# Mutating a minibinder against TATA-box-binding protein

The target is TATA-box-binding protein from flowering plants (Mesangiospermae).

Target sequence: MEGQVLEGSQPVDISKHPSGIVPTLQNIVSTVNLDCKLDLKAIALQARNAEYNPKRFAAVIMRIRDPKTTALIFASGKMVCTGAKSEQQSKLAARKYARIIQKLGFPAKFKDFKIQNIVGSCDVKFPIRLEGLAYSHGAFSSYEPELFPGLIYRMKQPKIVLLIFVSGKIVLTGAKVRDETYAAFENIYPVLLSSGKAIMRDSSHNMNINDNNRWGKPEYCNKL

Starting binder sequence: GIPELERELKALIEEAEEKGPMELLAIAGGALVTVEDPDVTEEQVAAAQVEAEDVRKRLEAMN

Predicted complex (target, then binder):
């Protein structure tokens, strides 16, 4: 039963995700070395799904639909793959791009494939008091709402950066493996609960807990 | 340059948070953190530029 706390239509394994919320992996960035020099103009002329605009930057942009991704291919033979939703899909896509380059006549290899970044997100579905969070966790927090509406939380263990918004939307970035994303969320969730309105759906109904001398006066709690 | 990309990413994040799907917020947010990293590579900046353009187009398509 407890493993049945749903995020979407799938049961959640509470032993792995005690919060009952599993961040969704939204973007995977990976790199690989094709280990050969590439003629980018030739690639752009011959490949069907390729763009080359050297005035903007020195890479061919190539896209495939499955996995739906984008590759940036450099003359050095370095390649960046972005847009995948899983580590496995990122590697599969990178291999497909390498195969396309091989079919164009280049001796492309597949050296040093690495997941460079995993970006995840979730919605805790309650508002977060970002000023309170910044006050209680100032060593980890940067919150300057005139410059950026989210709180930037730099978690140390795992080393993950979180963007935390008043709406309850959370972005988690900097992971090299998905379990870092999951662990970072489980670490932050109690902090969000203490800074949020997890049981209230309307901010006009505040729980105002003061010391005993001020708690008992209804005039101070006029939002009830 | 990186300063212009940073400004665009911040604007995209604000718009995506307000009205866009969580995917766009996450893509733009991750890109911002990447380009603000002092050790960012040219390849990573180029990927972030492409990601920003994709987010912008998808947000515009929602209107």
């Amino acid at each position: 039963m407890e493993g049945q706390v749903l995020e979407g239509s799938q049961p959640v394994d509470i032993s792995k995700h005690p919060s009952g919320i599993v961040p969704t992996l939204q973007n995977i960035v990976s790199t690989v070395n094709l280990d050969c020099k590439l003629d980018l103009k030739a690639i752009a002329l011959q490949a069907r799904n390729a763009e080359y605009n050297p005035k903007r930057f020195a890479a061919v942009i190539m896209r495939i639909r499955d996995p739906k991704t984008t590759a940036l291919i450099f003359a050095s033979g370095k390649m960046v793959c972005t847009g995948a939703k899983s580590e496995q899909q990122s590697k599969l896509a990178a291999r497909k791009y390498a195969r396309i380059i091989q079919k164009l006549g280049f001796p492309a290899k597949f050296k040093d494939f690495k997941i460079q970044n995993i970006v995840g997100s979730c919605d805790v579905k309650f508002p977060i008091r970002l000023e309170g969070l910044a006050y209680s966790h100032g060593a980890f927090s940067s919150y300057e709402p005139e410059l950026f509406p989210g709180l930037i939380y730099r978690m140390k263990q795992p080393k993950i950066v979180l963007l935390i918004f008043v709406s309850g939307k959370i972005v988690l970035t900097g992971a090299k493996v998905r379990d870092e994303t999951y662990a970072a969320f489980e670490n932050i969730y109690p902090v969000l609960l203490s800074s949020g309105k997890a049981i209230m759906r309307d901010s006009s109904h505040n729980m105002n807990i003061n010391d005993n001398n001020r708690w008992g006066k209804p005039e101070y709690c006029n939002k009830l | 340059g990186i300063p212009e990309l940073e400004r665009e990413l911040k604007a995209l994040i604000e718009e995506a948070e307000e009205k866009g799907p969580m995917e766009l917020l996450a893509i733009a947010g991750g890109a911002l953190v990447t380009v603000e990293d002092p050790d960012v590579t040219e390849e990573q900046v180029a990927a972030a530029q492409v990601e920003a353009e994709d987010v912008r187009k998808r947000l515009e398509a929602m209107n």

Every structure and outcome here reflects how a computer prediction sees the interface, not a laboratory measurement.

(1) The first variant combines p.Ile13Val and p.Glu17Gln in binder helix 1. Ile13 rests against target Phe148 and Phe165, while Glu17 touches Phe165 and hydrogen-bonds to target Ser167 and, through its own backbone, Lys169. The pair is predicted to be tolerated, and the starting design remains the current lead. Val13 keeps both aromatic neighbours, but Gln17 keeps only Phe165, suggesting that those hydrogen bonds are dispensable here.

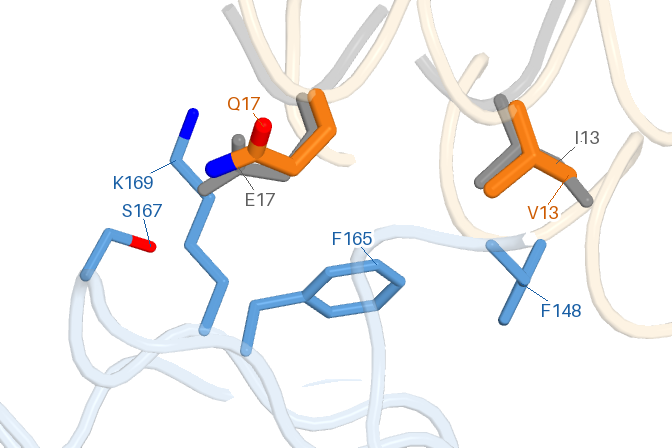
The mutations p.Ile13Val and p.Glu17Gln, with old side chains gray, new ones orange, and target Phe148, Phe165, Ser167 and Lys169 blue. Dashes in these pictures mark polar contacts in a single prediction; the description keeps to bonds found in a majority of the models.

(2) Helix 3 receives p.Glu43Trp and p.Ala46Val. Glu43 lies against target Phe74 and forms a salt bridge with Lys78; Ala46 only grazes target Phe57, Leu72 and Phe74. The variant scores level with the current lead and is set aside. Trp43 spreads over target Val29, Thr31, Phe74, Val80 and Gln116, and Val46 meets Phe57 and Leu72. The added packing may merely offset the lost salt bridge.

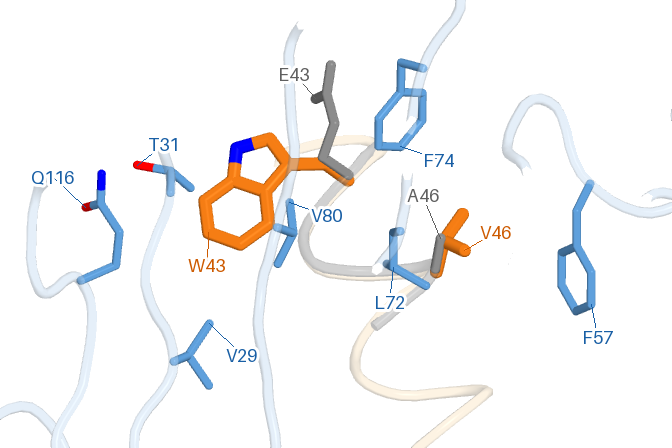
The mutations p.Glu43Trp and p.Ala46Val near target Phe57, Leu72, Phe74 and Val80.

(3) Next, p.Glu17Asp and p.Glu51Asp shorten two acidic side chains. Glu17 contacts target Phe165, Ser167 and Lys169, and Glu51 in helix 3 hydrogen-bonds to target Asn27 and Thr82. This variant scores below the current lead and is dropped. The binder cannot be placed reliably, so its new contacts are unknown. Aspartate may lack the reach needed at one or both sites.

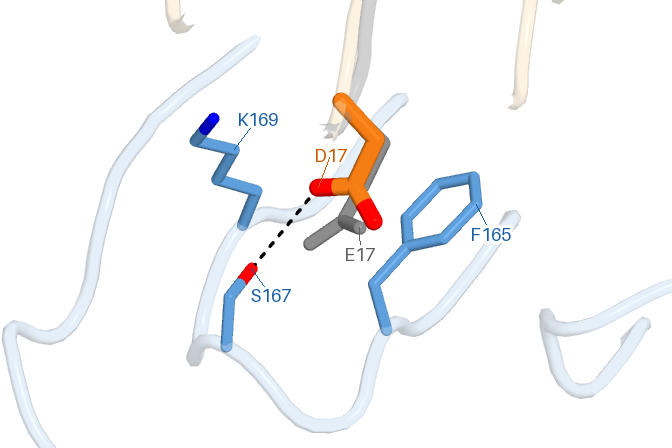
The mutation p.Glu17Asp beside target Phe165, Ser167 and Lys169.

(4) Here p.Glu17Asp comes with p.Ala26Leu. Glu17 has the contacts just described, and Ala26 in helix 2 sits against target Gln26 and Val171. The combination is predicted to impair binding and is discarded. Again, no dependable arrangement emerges. Suspicion falls on Asp17, shared with variant 3, although leucine could also crowd the space alanine occupies.

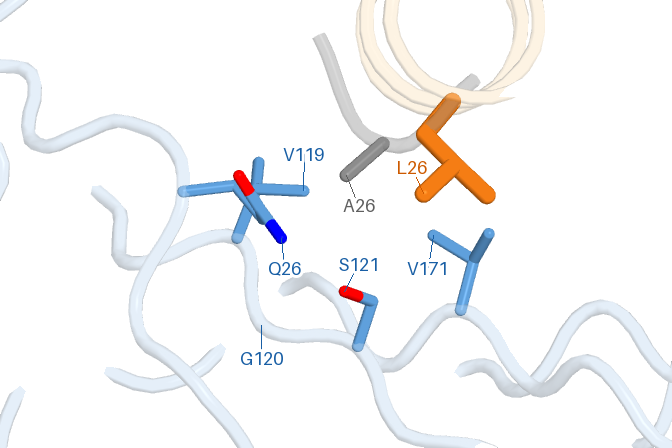
The mutation p.Ala26Leu among target Gln26, Val119, Ser121 and Val171.

(5) This variant carries p.Glu14Trp in helix 1 and p.Ala47Val in helix 3. Glu14 touches target Pro149, while Ala47 scarcely reaches target Leu72 and Val80. The pair is predicted to be strongly advantageous, and the variant becomes the current lead. Trp14 covers target Phe148 as well as Pro149, and Val47 settles against target Leu72, Val80 and Thr82. An indole suits proline and aromatic rings, and valine plausibly fills a gap above the strands. Either or both could explain the gain.

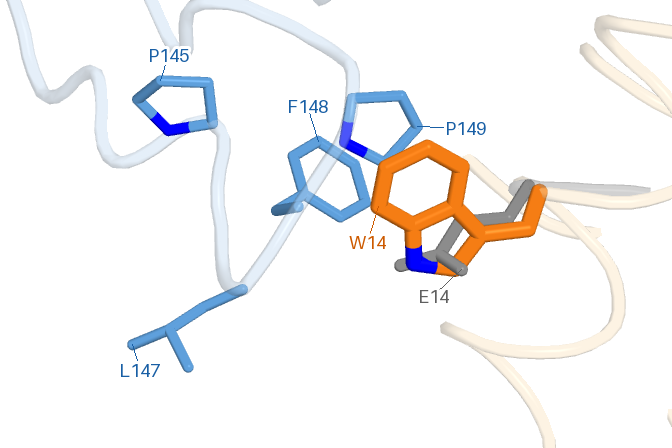
The mutation p.Glu14Trp at the target loop bearing Leu147, Phe148 and Pro149.

(6) Helix 1 now takes p.Lys10Arg and p.Ile13Ala. Both original residues contact target Phe148, and Ile13 also meets Phe165. The variant scores far above the current lead and replaces it. Arg10 and Ala13 still touch Phe148, position 13 loses Phe165, and binder Glu36 gains a salt bridge with target Arg154. Arginine's flat guanidinium may suit the aromatic ring, or alanine may let the helices settle, but the contacts do not single out a cause.

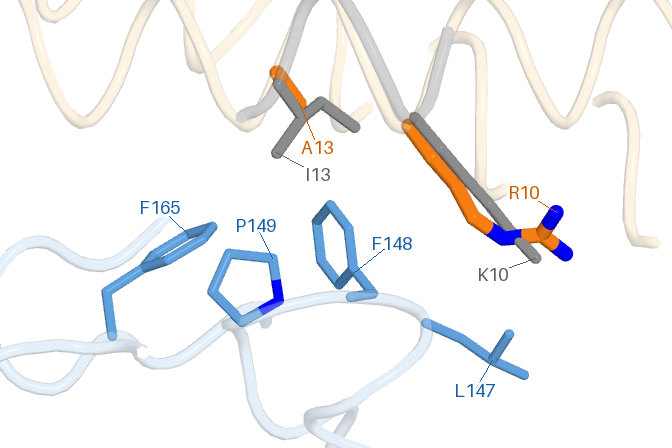
The mutations p.Lys10Arg and p.Ile13Ala around target Phe148 and Phe165.

(7) The mutations are p.Leu25Arg in helix 2 and p.Val50Phe in helix 3. Leu25 lies against target Phe165, Lys169 and Val171, and Val50 against target Phe57 and Leu72. Predicted to be severely damaging, the pair is dropped. Arg25 retains only Lys169, bringing positive charges together, while Phe50 meets target Ile61, Thr70 and Leu72. The binder shifts, and its Glu17 loses its hydrogen bonds. Charge in a hydrophobic site is a likely cause, though phenylalanine's bulk may contribute.

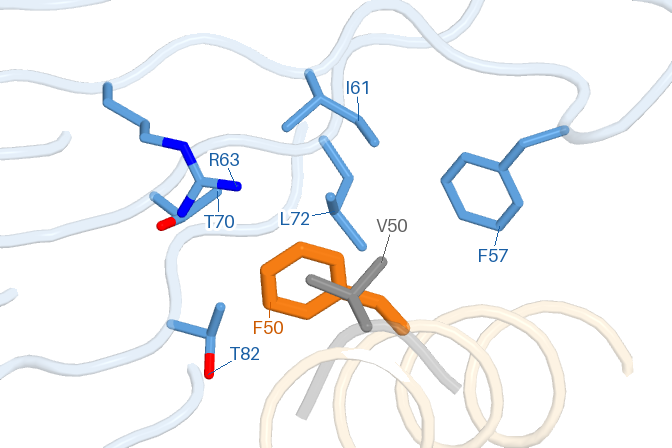
The mutation p.Val50Phe among target Phe57, Ile61, Thr70 and Leu72.

(8) Next come p.Glu17Tyr and p.Gln49Val. Glu17 touches target Phe165 and hydrogen-bonds to Ser167 and Lys169; Gln49 in helix 3 touches target Phe57. The variant is predicted to improve binding and becomes the current lead. Tyr17 contacts target Pro149, Phe165, Ser167 and Lys169, hydrogen-bonding to the side chain and backbone of Ser167, while Val49 keeps Phe57. Binder Trp14 also gains target Glu146 and Leu147, and the backbone of binder Gly20 bonds to Lys169. Tyrosine's ring and hydroxyl seem suited to this partly polar patch, although Val49 may share the credit.

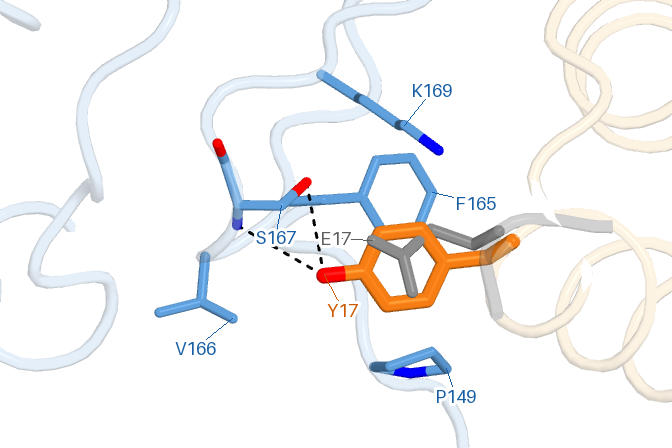
The mutation p.Glu17Tyr with target Pro149, Phe165, Ser167 and Lys169.

(9) Helix 3 receives p.Glu43Asp and p.Arg58Val. Glu43 contacts target Phe74 and Lys78, and Arg58 sits near the similarly charged target Lys68. The prediction is essentially unchanged, so the current lead stays. Asp43 preserves the salt bridge to Lys78, and Val58 makes no lasting contact. The repulsion it removes is probably minor.

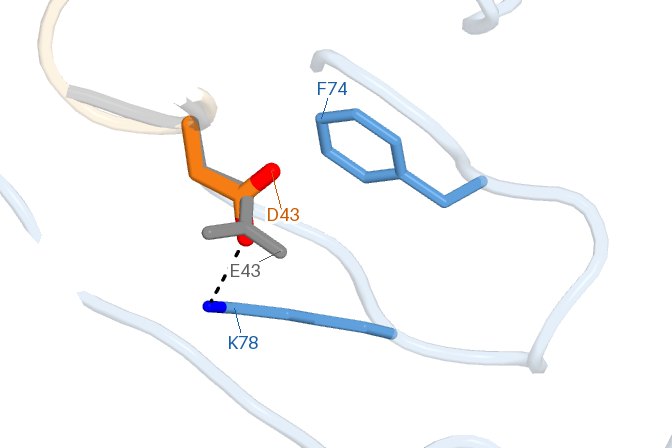
The mutation p.Glu43Asp beside target Phe74 and Lys78.

(10) This variant pairs p.Leu32Phe in helix 2 with p.Val50Ile. Leu32 touches target Phe148, and Val50 touches target Phe57 and Leu72. The pair is predicted to be tolerated but is not kept. Phe32 moves to target Ile152, and Ile50 exchanges Leu72 for target Ile61. These look like even trades between hydrophobic neighbours.

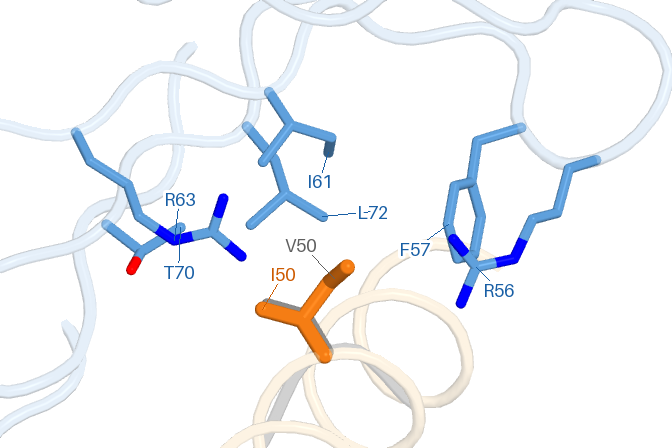
The mutation p.Val50Ile near target Phe57, Ile61 and Leu72.

(11) Here p.Gly20Asp alters a binder loop and p.Val33Met alters helix 2. The Gly20 backbone bonds to target Lys169, and Val33 rests on target Val161 and Thr173. The variant scores about even with the current lead, which stands. Asp20 forms a salt bridge with Lys169, and Met33 adds target Ile152 and Leu163. Losing the backbone bond, and binder Ile27's contact with target Asn27, may cancel these gains.

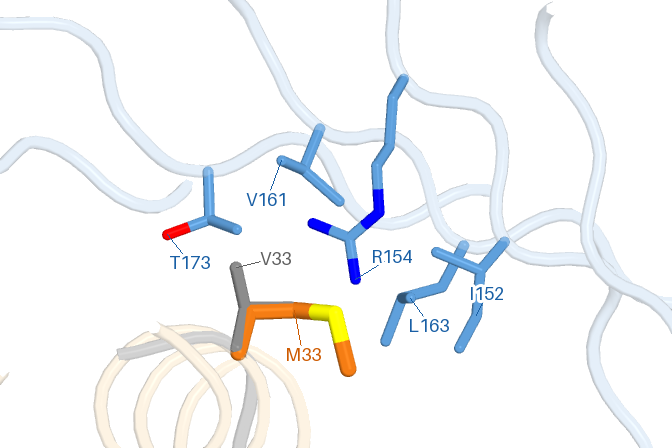
The mutation p.Val33Met among target Ile152, Val161, Leu163 and Thr173.

(12) The next pair is p.Ala13Val and p.Glu51Asp. Ala13 touches target Phe148, and Glu51 hydrogen-bonds to target Asn27 and Thr82. Predicted binding hardly moves, and neither mutation is retained. Val13 adds target Phe165, while Asp51 keeps the same hydrogen-bond partners. Aspartate apparently reaches far enough here, which points further toward Asp17 as the trouble in variant 3.

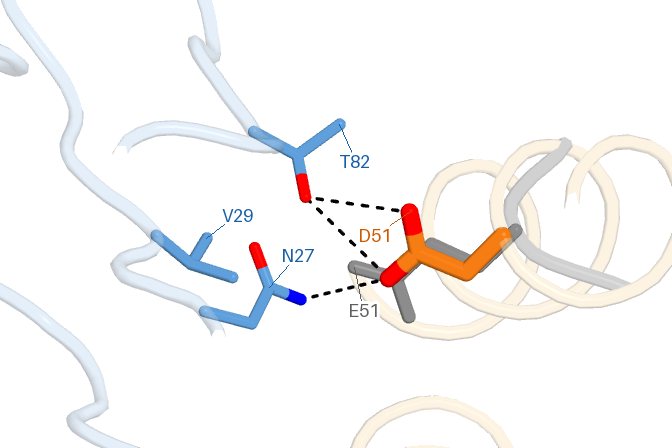
The mutation p.Glu51Asp with target Asn27, Val29 and Thr82.

(13) The mutations p.Arg10Lys and p.Tyr17Glu restore starting residues. Arg10 touches target Phe148, and Tyr17 contacts target Pro149, Phe165, Ser167 and Lys169. The variant scores below the current lead and is dropped. Lys10 keeps Phe148, but Glu17 lacks the Pro149 contact and the bond to Ser167's backbone, and binder Trp14 loses target Glu146 and Leu147. This mirrors variant 8 and suggests that tyrosine matters, without excluding a role for Arg10.

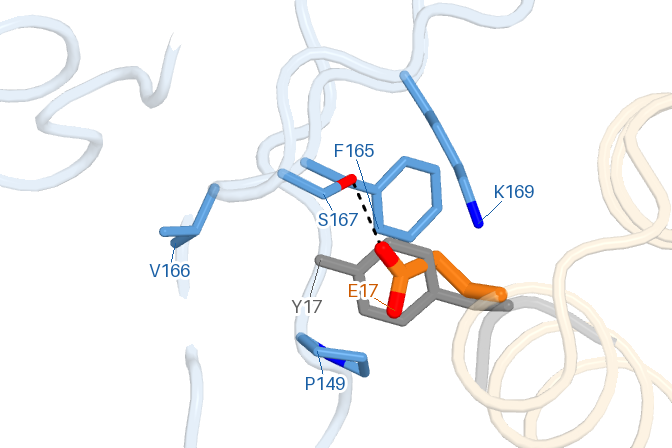
The mutation p.Tyr17Glu with target Pro149, Phe165, Ser167 and Lys169.

(14) Helix 2 takes p.Ala26Ile and p.Thr34Ser. Ala26 sits against target Gln26 and Val171, while Thr34 brushes target Asn117. The pair is predicted to impair binding greatly and is discarded. Ser34 still brushes Asn117, but Ile26 trades Val171 for target Ser121. The binder moves, separating its Arg10 from target Phe148 and breaking Tyr17's bonds to target Ser167. Together with variant 4, this suggests that position 26 has little spare room.

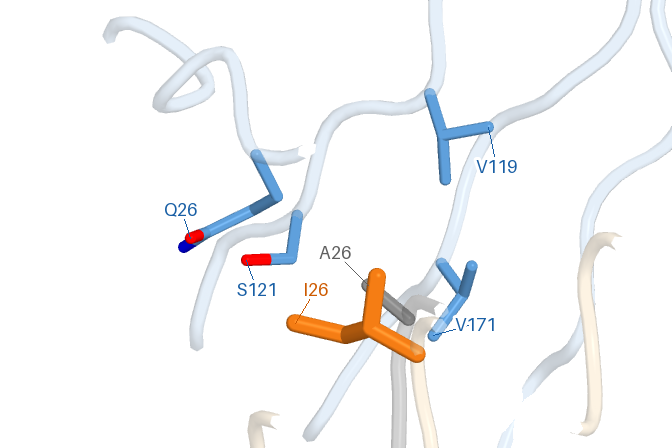
The mutation p.Ala26Ile among target Gln26, Val119, Ser121 and Val171.

(15) Also in helix 2 are p.Met22Val and p.Leu32Tyr. Met22 contacts target Ser121 and Lys169, and Leu32 contacts target Phe148. The combination is predicted to be tolerated, leaving the current lead in place. Val22 only skims target Gln26 and Ser121, and Tyr32 hardly reaches target Ile152. Neither position seems to bear much of the load.

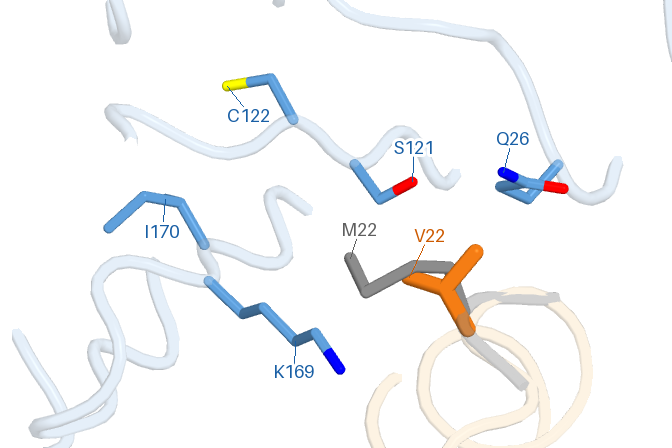
The mutation p.Met22Val near target Gln26, Ser121 and Lys169.

(16) This variant combines p.Glu36Trp in helix 2 with p.Glu51His. Glu36 pairs with target Arg154, and Glu51 bonds to target Asn27 and Thr82. It scores on a par with the current lead and is not adopted. Trp36 lies against target Ile152, while His51 bonds to Asn27 and touches Thr82. The salt bridge that appears in variant 6 therefore seems replaceable.

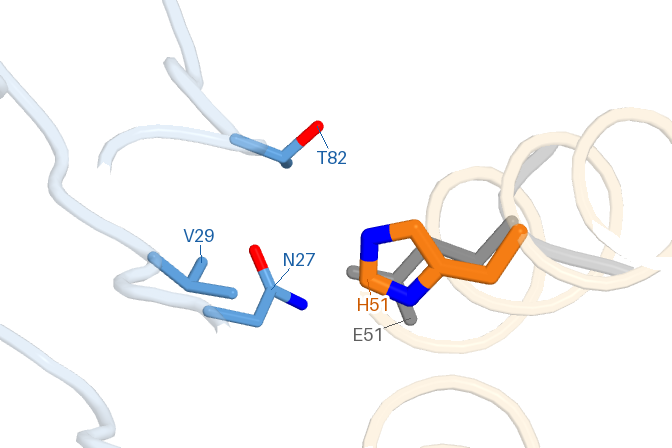
The mutation p.Glu51His beside target Asn27, Val29 and Thr82.

(17) In helix 3, p.Glu51Gln and p.Glu53Gln replace acids with amides. Glu51 bonds to target Asn27 and Thr82, and Glu53 forms a salt bridge with target Arg56. The predicted effect is neutral, and the current lead stays. Gln51 makes only glancing contact, and Gln53 holds no steady partner. These polar interactions may contribute little because water competes for them.

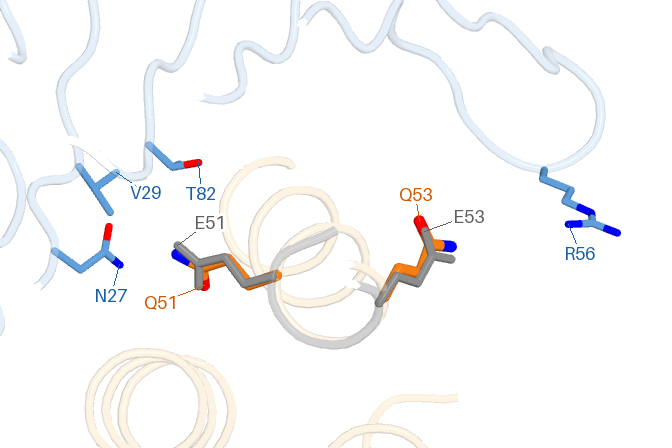
The mutations p.Glu51Gln and p.Glu53Gln with target Asn27, Arg56 and Thr82.

The best design overall is variant 8, which carries p.Lys10Arg, p.Ile13Ala, p.Glu14Trp, p.Glu17Tyr, p.Ala47Val and p.Gln49Val. It scores far above the starting design, and its interface is predicted with confidence.

Final binder sequence: GIPELERELRALAWEAYEKGPMELLAIAGGALVTVEDPDVTEEQVAVAVVEAEDVRKRLEAMN

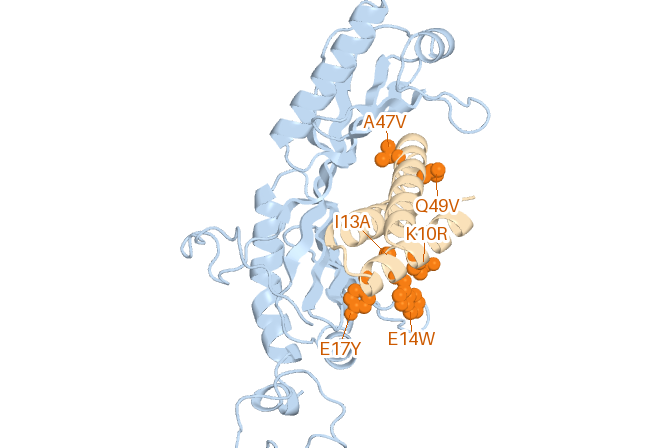
The final complex, with the target pale blue, the binder pale orange, and side chains that differ from the start as orange spheres.

Because mutations come in pairs, preferences at single positions remain inferences. In binder helix 1, the predictions favor aromatic side chains: Trp14 over target Phe148 and Pro149, and Tyr17 against target Phe165 with hydrogen bonds to Ser167. They also favor Arg10 together with Ala13 beside Phe148. Over the target's strands, they favor hydrophobic binder residues sized to fit: Leu25 and a small Ala26 against target Val171, Val47 against target Leu72 and Val80, and valine or isoleucine at position 50. Binder positions 22, 32, 36, 43, 51, 53 and 58 appear more permissive, and extra contacts alone bring no assured gain. The predictions argue against aspartate at 17, bulky side chains at 26, and the combination of arginine at 25 with phenylalanine at 50.